Q: What is the target, and where does the binder sit on it?

A: It is a histidine kinase/HSP90-like ATPase domain-containing protein from Chloracidobacterium. The site consists mainly of a strand and a neighbouring helix. All structures and outcomes here are computed, so they are plausible estimates rather than measurements.

Q: The target sequence is: MMAEDLFRLYQDMSQRKIWLAFKGAISQDVLVELGTLLKNKSVFDRKVKRVFAVFIEMTQNILHYSAETEAIPFGGNGAAHPVGVGVVVVSESADDYSVSAGNVVTADQMVYLREQCERIHGLDADQLKQYYDERLKAGQSLAGSKGAGLGLIDIARKADFPLDYEIRPIVDGRAFFVLTARIAKTLPS

The starting minibinder, 93 residues long, is: SELIEVLERIAERHPEYAASAEALIEAAKRVEAAGSLSDGPALPAPDGLLPFHFAKRGDDLDFTVIINADGGFTPEESRELLRLINKFIEEYR

This is the structural model for those sequences.
């Protein structure tokens, strides 16, 4: 690690306040408890409802679509139900709020996510709304549509900056997908 | 409180975390005696031996919660801890 890289890390840690971070299996019950914790933050900013909405969507994507799963007992009879494993971080700086999430994806998911993220990149608010409406109409006509596509567009619509994403190849043809949404604070008045 | 009970269980099941868990137990007891988060002492950030950090800073609703469930907690333990942190905050806010 270069000295400049450590200095930047030190600065970043000094400039961002973490509200919550969770790494592990995100069951529906864990998602609910994380959401309740996020609602307990005392912040006077109208934008915080967008932070919550983005958080919910990102954690639901981990729950439903992570290629890394953990078996959770269900029904008390030794039966297990797979739930997605991932990481989610909600943080605040002087100028914005950030919601970041990461999870393992398959090779097929990687291709799909790269396409969707590139499709969304650079779209303005009107174009995002049009794309959302198009996908919604197509999903009404096509049973079994991939729900992650609508969620990704909805996250982009709630963010105040273009979504930042990374797809990092890992072993066995899988990848690690990271998505970050930034939401600008309400201007002081 | 139920949060203190779960922390005591963590100290028993995971002796390597006992000192850190006991520090949080003592801080939580002082918040209970004060009757609110705003009147109680700041909850300390753990030293990093625990698979989680739960810290109260200055203001009564200014919390940082970090959980790494891979650090020795089952998914059920993580859910229970989160639920009890939420219950504690709600009761003493």
């Amino acid at each position: 690690m270069m000295a400049e890289d450590l200095f930047r890390l030190y600065q970043d840690m000094s400039q961002r306040k973490i509200w919550l971070a969770f790494k592990g299996a995100i069951s529906q019950d864990v998602l609910v408890e994380l959401g309740t914790l996020l609602k307990n933050k005392s912040v006077f900013d109208r934008k915080v409802k967008r932070v919550f909405a983005v958080f919910i969507e990102m954690t639901q994507n981990i729950l439903h679509y992570s290629a890394e799963t953990e078996a959770i007992p269900f029904g008390g009879n030794g039966a297990a139900h797979p739930v997605g494993v991932g990481v989610v971080v909600v943080s605040e700086s002087a100028d914005d709020y950030s919601v970041s999430a990461g999870n393992v994806v398959t090779a097929d998911q990687m291709v799909y996510l790269r396409e969707q993220c590139e499709r969304i990149h650079g779209l303005d608010a009107d174009q995002l709304k049009q794309y959302y409406d198009e996908r919604l109409k197509a999903g009404q006509s096509l049973a079994g549509s991939k729900g992650a596509g609508l969620g990704l567009i909805d996250i982009a619509r709630k963010a105040d900056f273009p979504l930042d994403y990374e797809i990092r190849p890992i072993v066995d043809g899988r990848a690690f997908f990271v998505l970050t949404a930034r939401i600008a604070k309400t201007l002081p008045s | 409180s139920e949060l203190i009970e779960v922390l005591e269980r963590i100290a028993e099941r995971h002796p390597e975390y006992a000192a850190s868990a006991e520090a949080l137990i003592e801080a939580a007891k002082r918040v209970e005696a004060a009757g609110s988060l705003s009147d109680g002492p700041a909850l300390p950030a753990p030293d990093g031996l625990l698979p989680f950090h739960f810290a109260k800073r200055g203001d009564d609703l200014d919390f940082t919660v970090i959980i790494n469930a891979d650090g020795g907690f089952t998914p059920e333990e993580s859910r229970e801890l989160l639920r009890l942190i939420n219950k504690f905050i709600e009761e003493y806010r």

How do they meet?

A: The binder's second strand pairs with the target's strand: binder V65, I67 and the nearby loop residue A69 make backbone hydrogen bonds along target W19, A21 and K23. The binder's third helix lies against target F22 and the helix bearing E33 and L37.

Q: Round one replaces binder F52 with leucine. What does F52L do?

A: It is predicted to bind better and becomes the current lead. Neither residue at this first-strand position keeps contact with the target. Elsewhere, binder F63 gains packing against target W19 and loses a backbone hydrogen bond to target K41, so the benefit may be indirect.

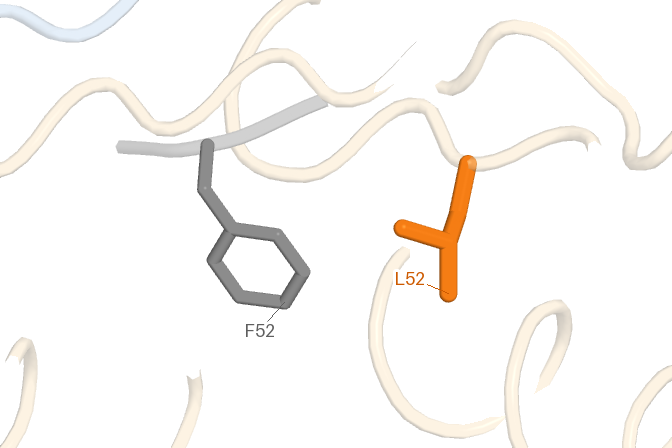
F52L is shown with the old side chain gray and the new orange, while target residues, blue in other close-ups, are too distant to appear. Here and below, any dashes link polar atoms that lie close in one sampled model; the text follows the consensus of the predictions, so the two can differ.

Q: What about D60L, in the second strand?

A: That variant is predicted to bind worse, so the aspartate stays. It only grazes target S42, and leucine finds no lasting partner. Trading a charge for an unpartnered hydrophobic group may be unfavorable, though the contacts explain little.

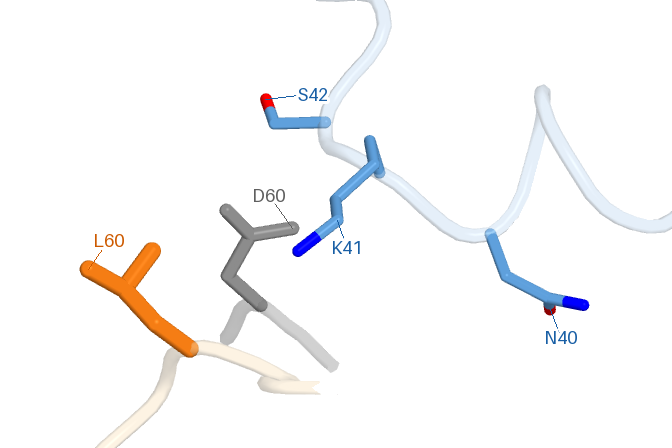
D60L is shown beside target N40, K41 and S42.

Q: How do S20D, L61Y and F63L fare together?

A: The trio is predicted to bind worse and is dropped. Binder position 20, in the second helix, has no steady contact either way. In the second strand, Y61 keeps the backbone hydrogen bond to target K41 but loses leucine's packing on N40. Binder F63 rests against target W19, L37 and K41, whereas L63 reaches only N40. Reduced packing is a plausible cause, but no single replacement can be blamed.

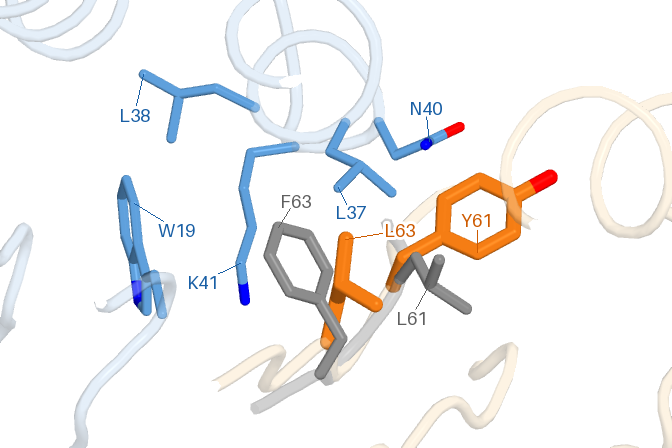
F63L and L61Y appear with target W19, L37, L38, N40 and K41.

Q: And L61E, N68Q and R83L?

A: This combination is predicted to bind far worse, and the current lead stands. Beforehand, binder L61 touches target N40 and K41, binder N68 brushes target K23, and binder R83 lies against target E33. Afterwards the binder cannot be placed reliably, so its contacts are unknown. Removing a positive charge beside the acidic E33 might contribute.

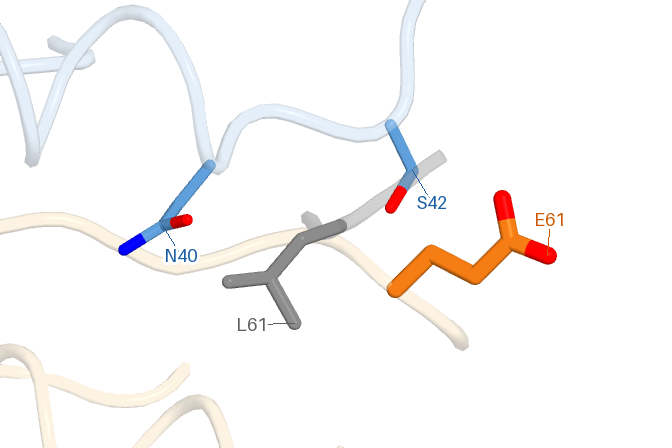
L61E is drawn with target N40 and S42.

Q: What does F63L do alone?

A: It is predicted to bind worse, so phenylalanine remains. Leucine holds on to target L37 but gives up W19 and K41. The broad aromatic ring seems better able to bridge the target's strand and helix in this design.

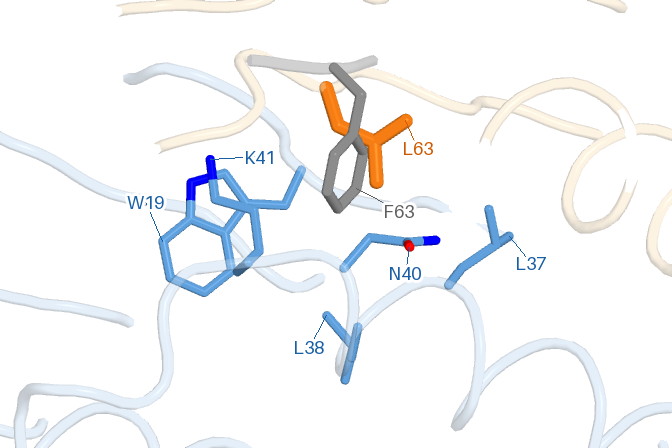
F63L is shown among target W19, L37, L38, N40 and K41.

Q: Round six combines L61Y, F63W and D70E. What happens?

A: The design is predicted to bind far worse and is set aside. Binder Y61 loses the contacts with target N40 and K41, while W63 touches target L37 and K41 but misses W19. The binder's new loop glutamate preserves the salt bridge to target K23, yet comes close to target E68. Poorly fitting rings and charge repulsion could both contribute.

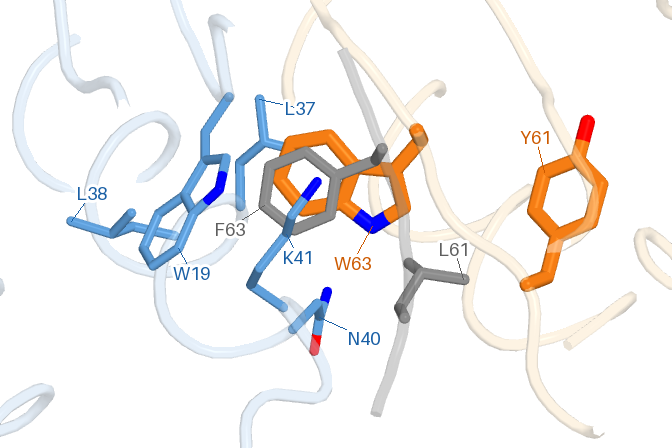
F63W and L61Y are drawn with target W19, L37, L38, N40 and K41.

Q: What comes of R79A, in the third helix?

A: Predicted binding is about the same, and it is not adopted. Alanine still touches target D29 and adds V30, while binder R93 gains a hydrogen bond to the backbone of target N40. A long, positive side chain appears dispensable at position 79.

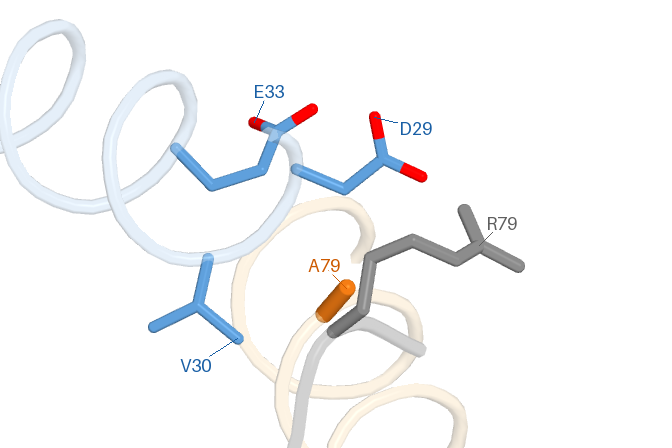
R79A appears beside target D29, V30 and E33.

Q: And I67A, in the second strand?

A: It is predicted to bind far worse, so isoleucine stays. Binder I67 packs against target F22 while its backbone pairs with A21 and K23. With alanine, no dependable placement emerges. Since alanine could make the same backbone bonds, the pairing probably needs support from a larger hydrophobic side chain.

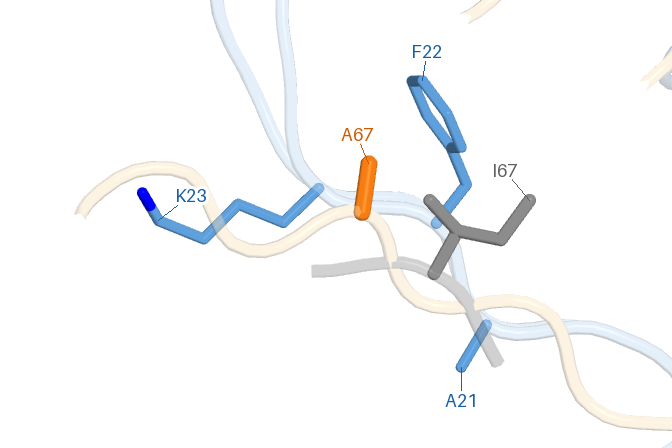
I67A is shown with target A21, F22 and K23.

Q: How does P51Q turn out?

A: This replacement is predicted to bind better and joins F52L in the current lead. Neither residue keeps contact with the target, but binder D62 gains packing on target K17, and binder L82 on target F22. Proline lacks a backbone hydrogen-bond donor and often distorts strands, so removing it may help the binder's first strand settle.

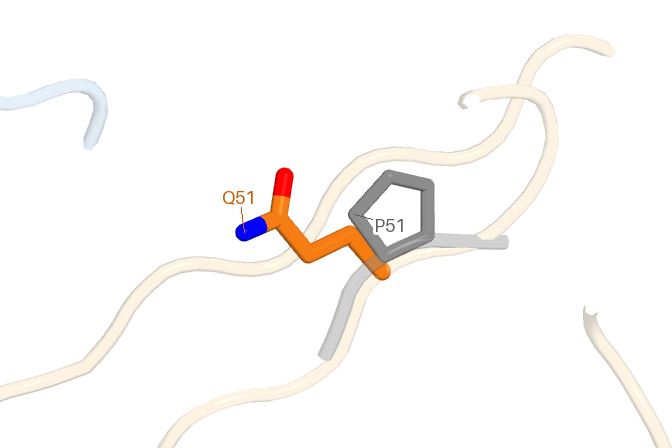
P51Q is shown with no target residue near enough to draw.

Q: With Q51 in place, what does F63L do?

A: Here it is predicted to bind about as well, and the current lead keeps F63. The ring touches target W19, L37, N40 and K41, and leucine only L37, while binder A69 picks up target F22. The cost of losing the ring apparently depends on the rest of the binder.

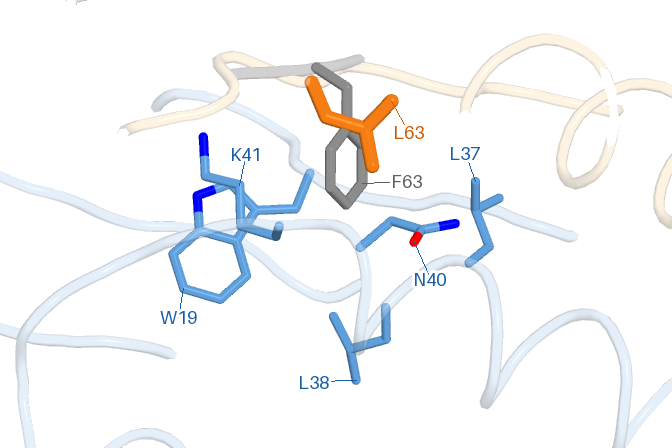
F63L appears with target W19, L37, L38, N40 and K41.

Q: What about V65R, midway along the second strand?

A: The variant is predicted to bind far worse and is discarded. Valine packs against target L20 and L37 and pairs with the backbone of W19 and A21. Arginine retains only L37 and A21, the binder shifts, and its F63 loses target W19 and K41. A long, charged side chain probably fits badly in this hydrophobic spot.

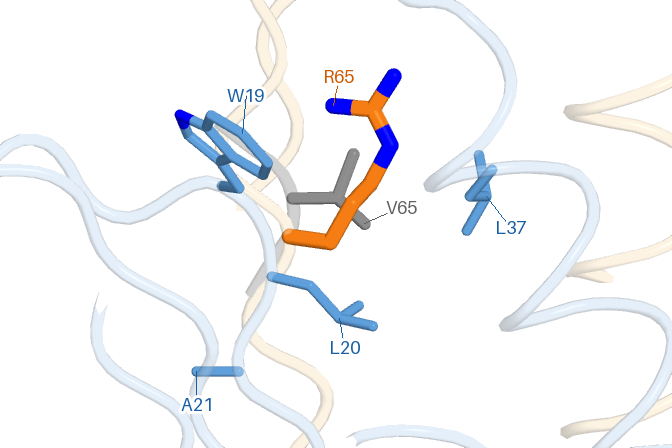
V65R is drawn with target W19, L20, A21 and L37.

Q: Round twelve brings D60Q, F73M and L84S. What is the result?

A: Together they are predicted to bind better, and all three enter the current lead. Binder D60 skims target N40, K41 and S42, and the binder's loop residue F73 skims target E70. Their replacements make no lasting contact, nor does either residue at position 84 in the third helix. The contacts do not explain the gain, and no one replacement can take credit.

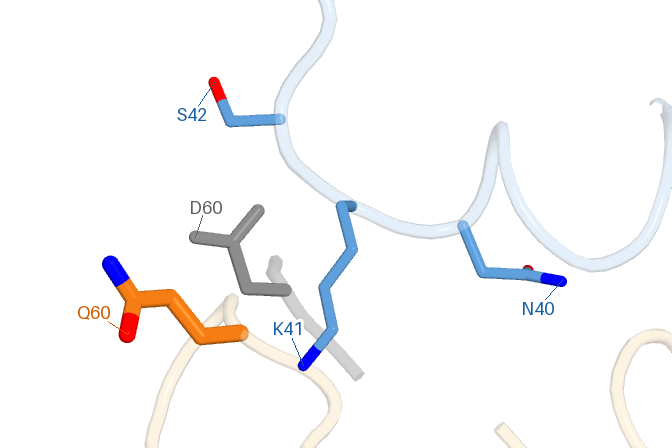
D60Q is shown beside target N40, K41 and S42.

Q: And G40A, F63L and P75V?

A: Predicted binding hardly changes, and none is kept. Binder loop position 40 stays off the interface, and V75 touches target A25 and I72 as proline does. Binder L63 retains only target K41, but binder N86 and I89 gain contacts with target N40, which may compensate.

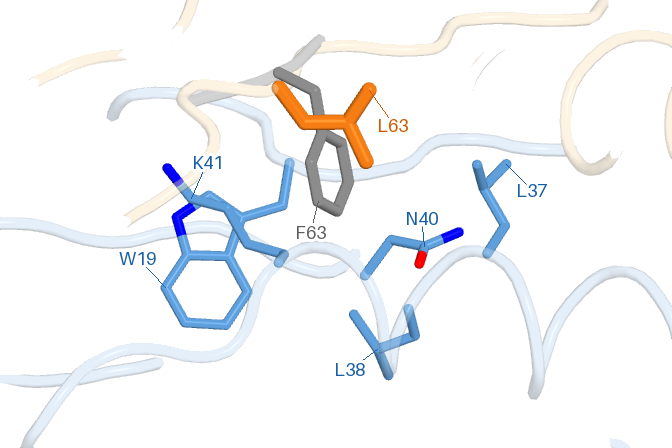
F63L is drawn among target W19, L37, L38, N40 and K41.

Q: What follows from I66L, I67L and R79K?

A: The design is predicted to bind much like the current lead, which stays. Binder L66 keeps target A21 but loses I18, and binder K79 still touches target D29. Binder L67 preserves both the backbone pairing and the packing on target F22, suggesting that leucine supplies the bulk alanine lacks.

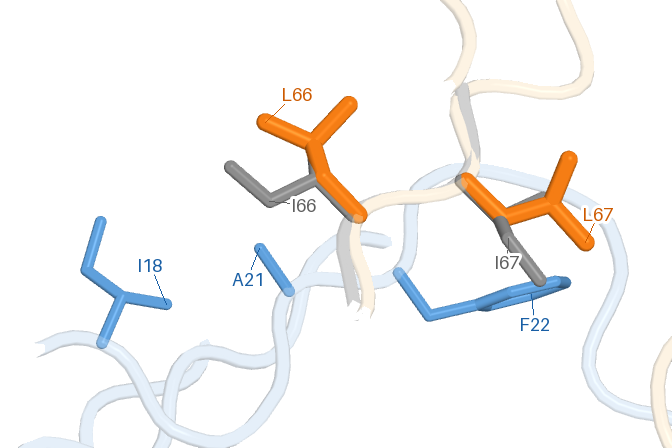
I67L and I66L appear with target I18, A21 and F22.

Q: How about R93Q, at the binder's C-terminus?

A: It makes little difference to predicted binding and is not carried forward. Arginine hydrogen-bonds to the backbone and side chain of target N40, which glutamine scarcely reaches. Such bonds at a chain end may be worth little because water competes for them.

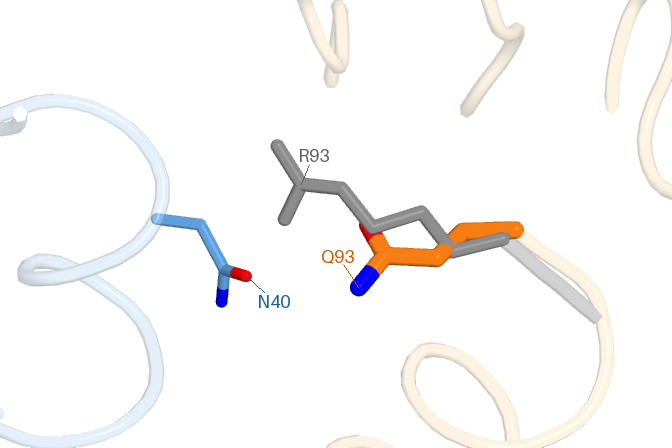
R93Q is shown beside target N40.

Q: And A69Q, in the loop after the second strand?

A: It is predicted to bind about equally well, so alanine remains. Glutamine keeps the backbone pairing with target K23, touches G24 and hydrogen-bonds to the backbone of A25. Meanwhile binder F63 loses target N40 and binder I66 loses target I18, perhaps cancelling any gain.

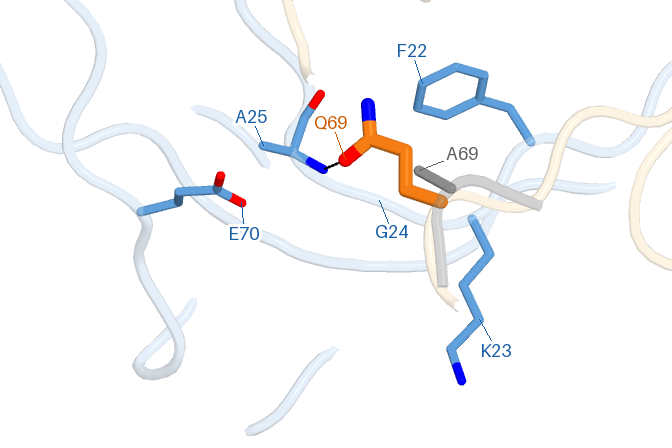
A69Q appears with target F22, K23, G24, A25 and E70.

Q: Which design comes out best overall?

A: The one carrying P51Q, F52L, D60Q, F73M and L84S is predicted to bind far better than the start, with a confidently modelled interface. Its sequence is: SELIEVLERIAERHPEYAASAEALIEAAKRVEAAGSLSDGPALPAPDGLLQLHFAKRGDQLDFTVIINADGGMTPEESRELLRSINKFIEEYR

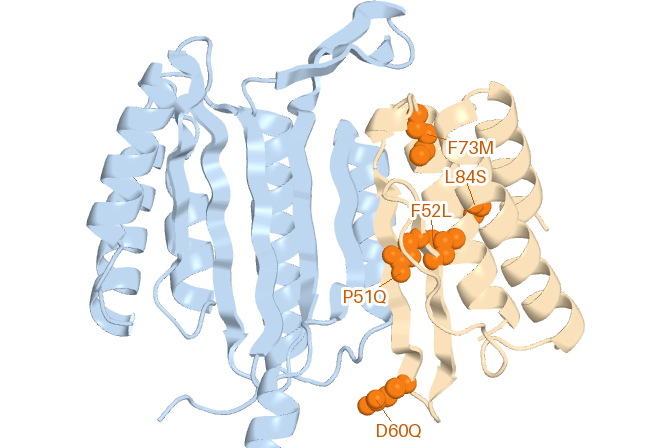
The whole final complex shows the target in pale blue and the binder in pale orange, with side chains that differ from the start as orange spheres.

Q: So what does this target want from a binder?

A: The predictions favor a strand paired with target W19, A21 and K23 and supported by hydrophobic side chains. Binder position 65 suits a compact one, valine, against target L20 and L37, and position 67 suits isoleucine or leucine against target F22. Phenylalanine is the safest choice at binder position 63, although leucine is sometimes tolerated.

Around this core, binder D62 forms salt bridges with target K17 and K41, and binder D70 with target K23, while binder L82 and N86 meet the target's helix. No round isolates their value. Binder positions 69, 79 and 93 look more forgiving.

The predictions disfavor arginine at binder position 65, alanine at 67 and leucine at 60. None of the retained replacements steadily touches the target, so the favored approach is to preserve the paired strand and its packing while refining the binder around them.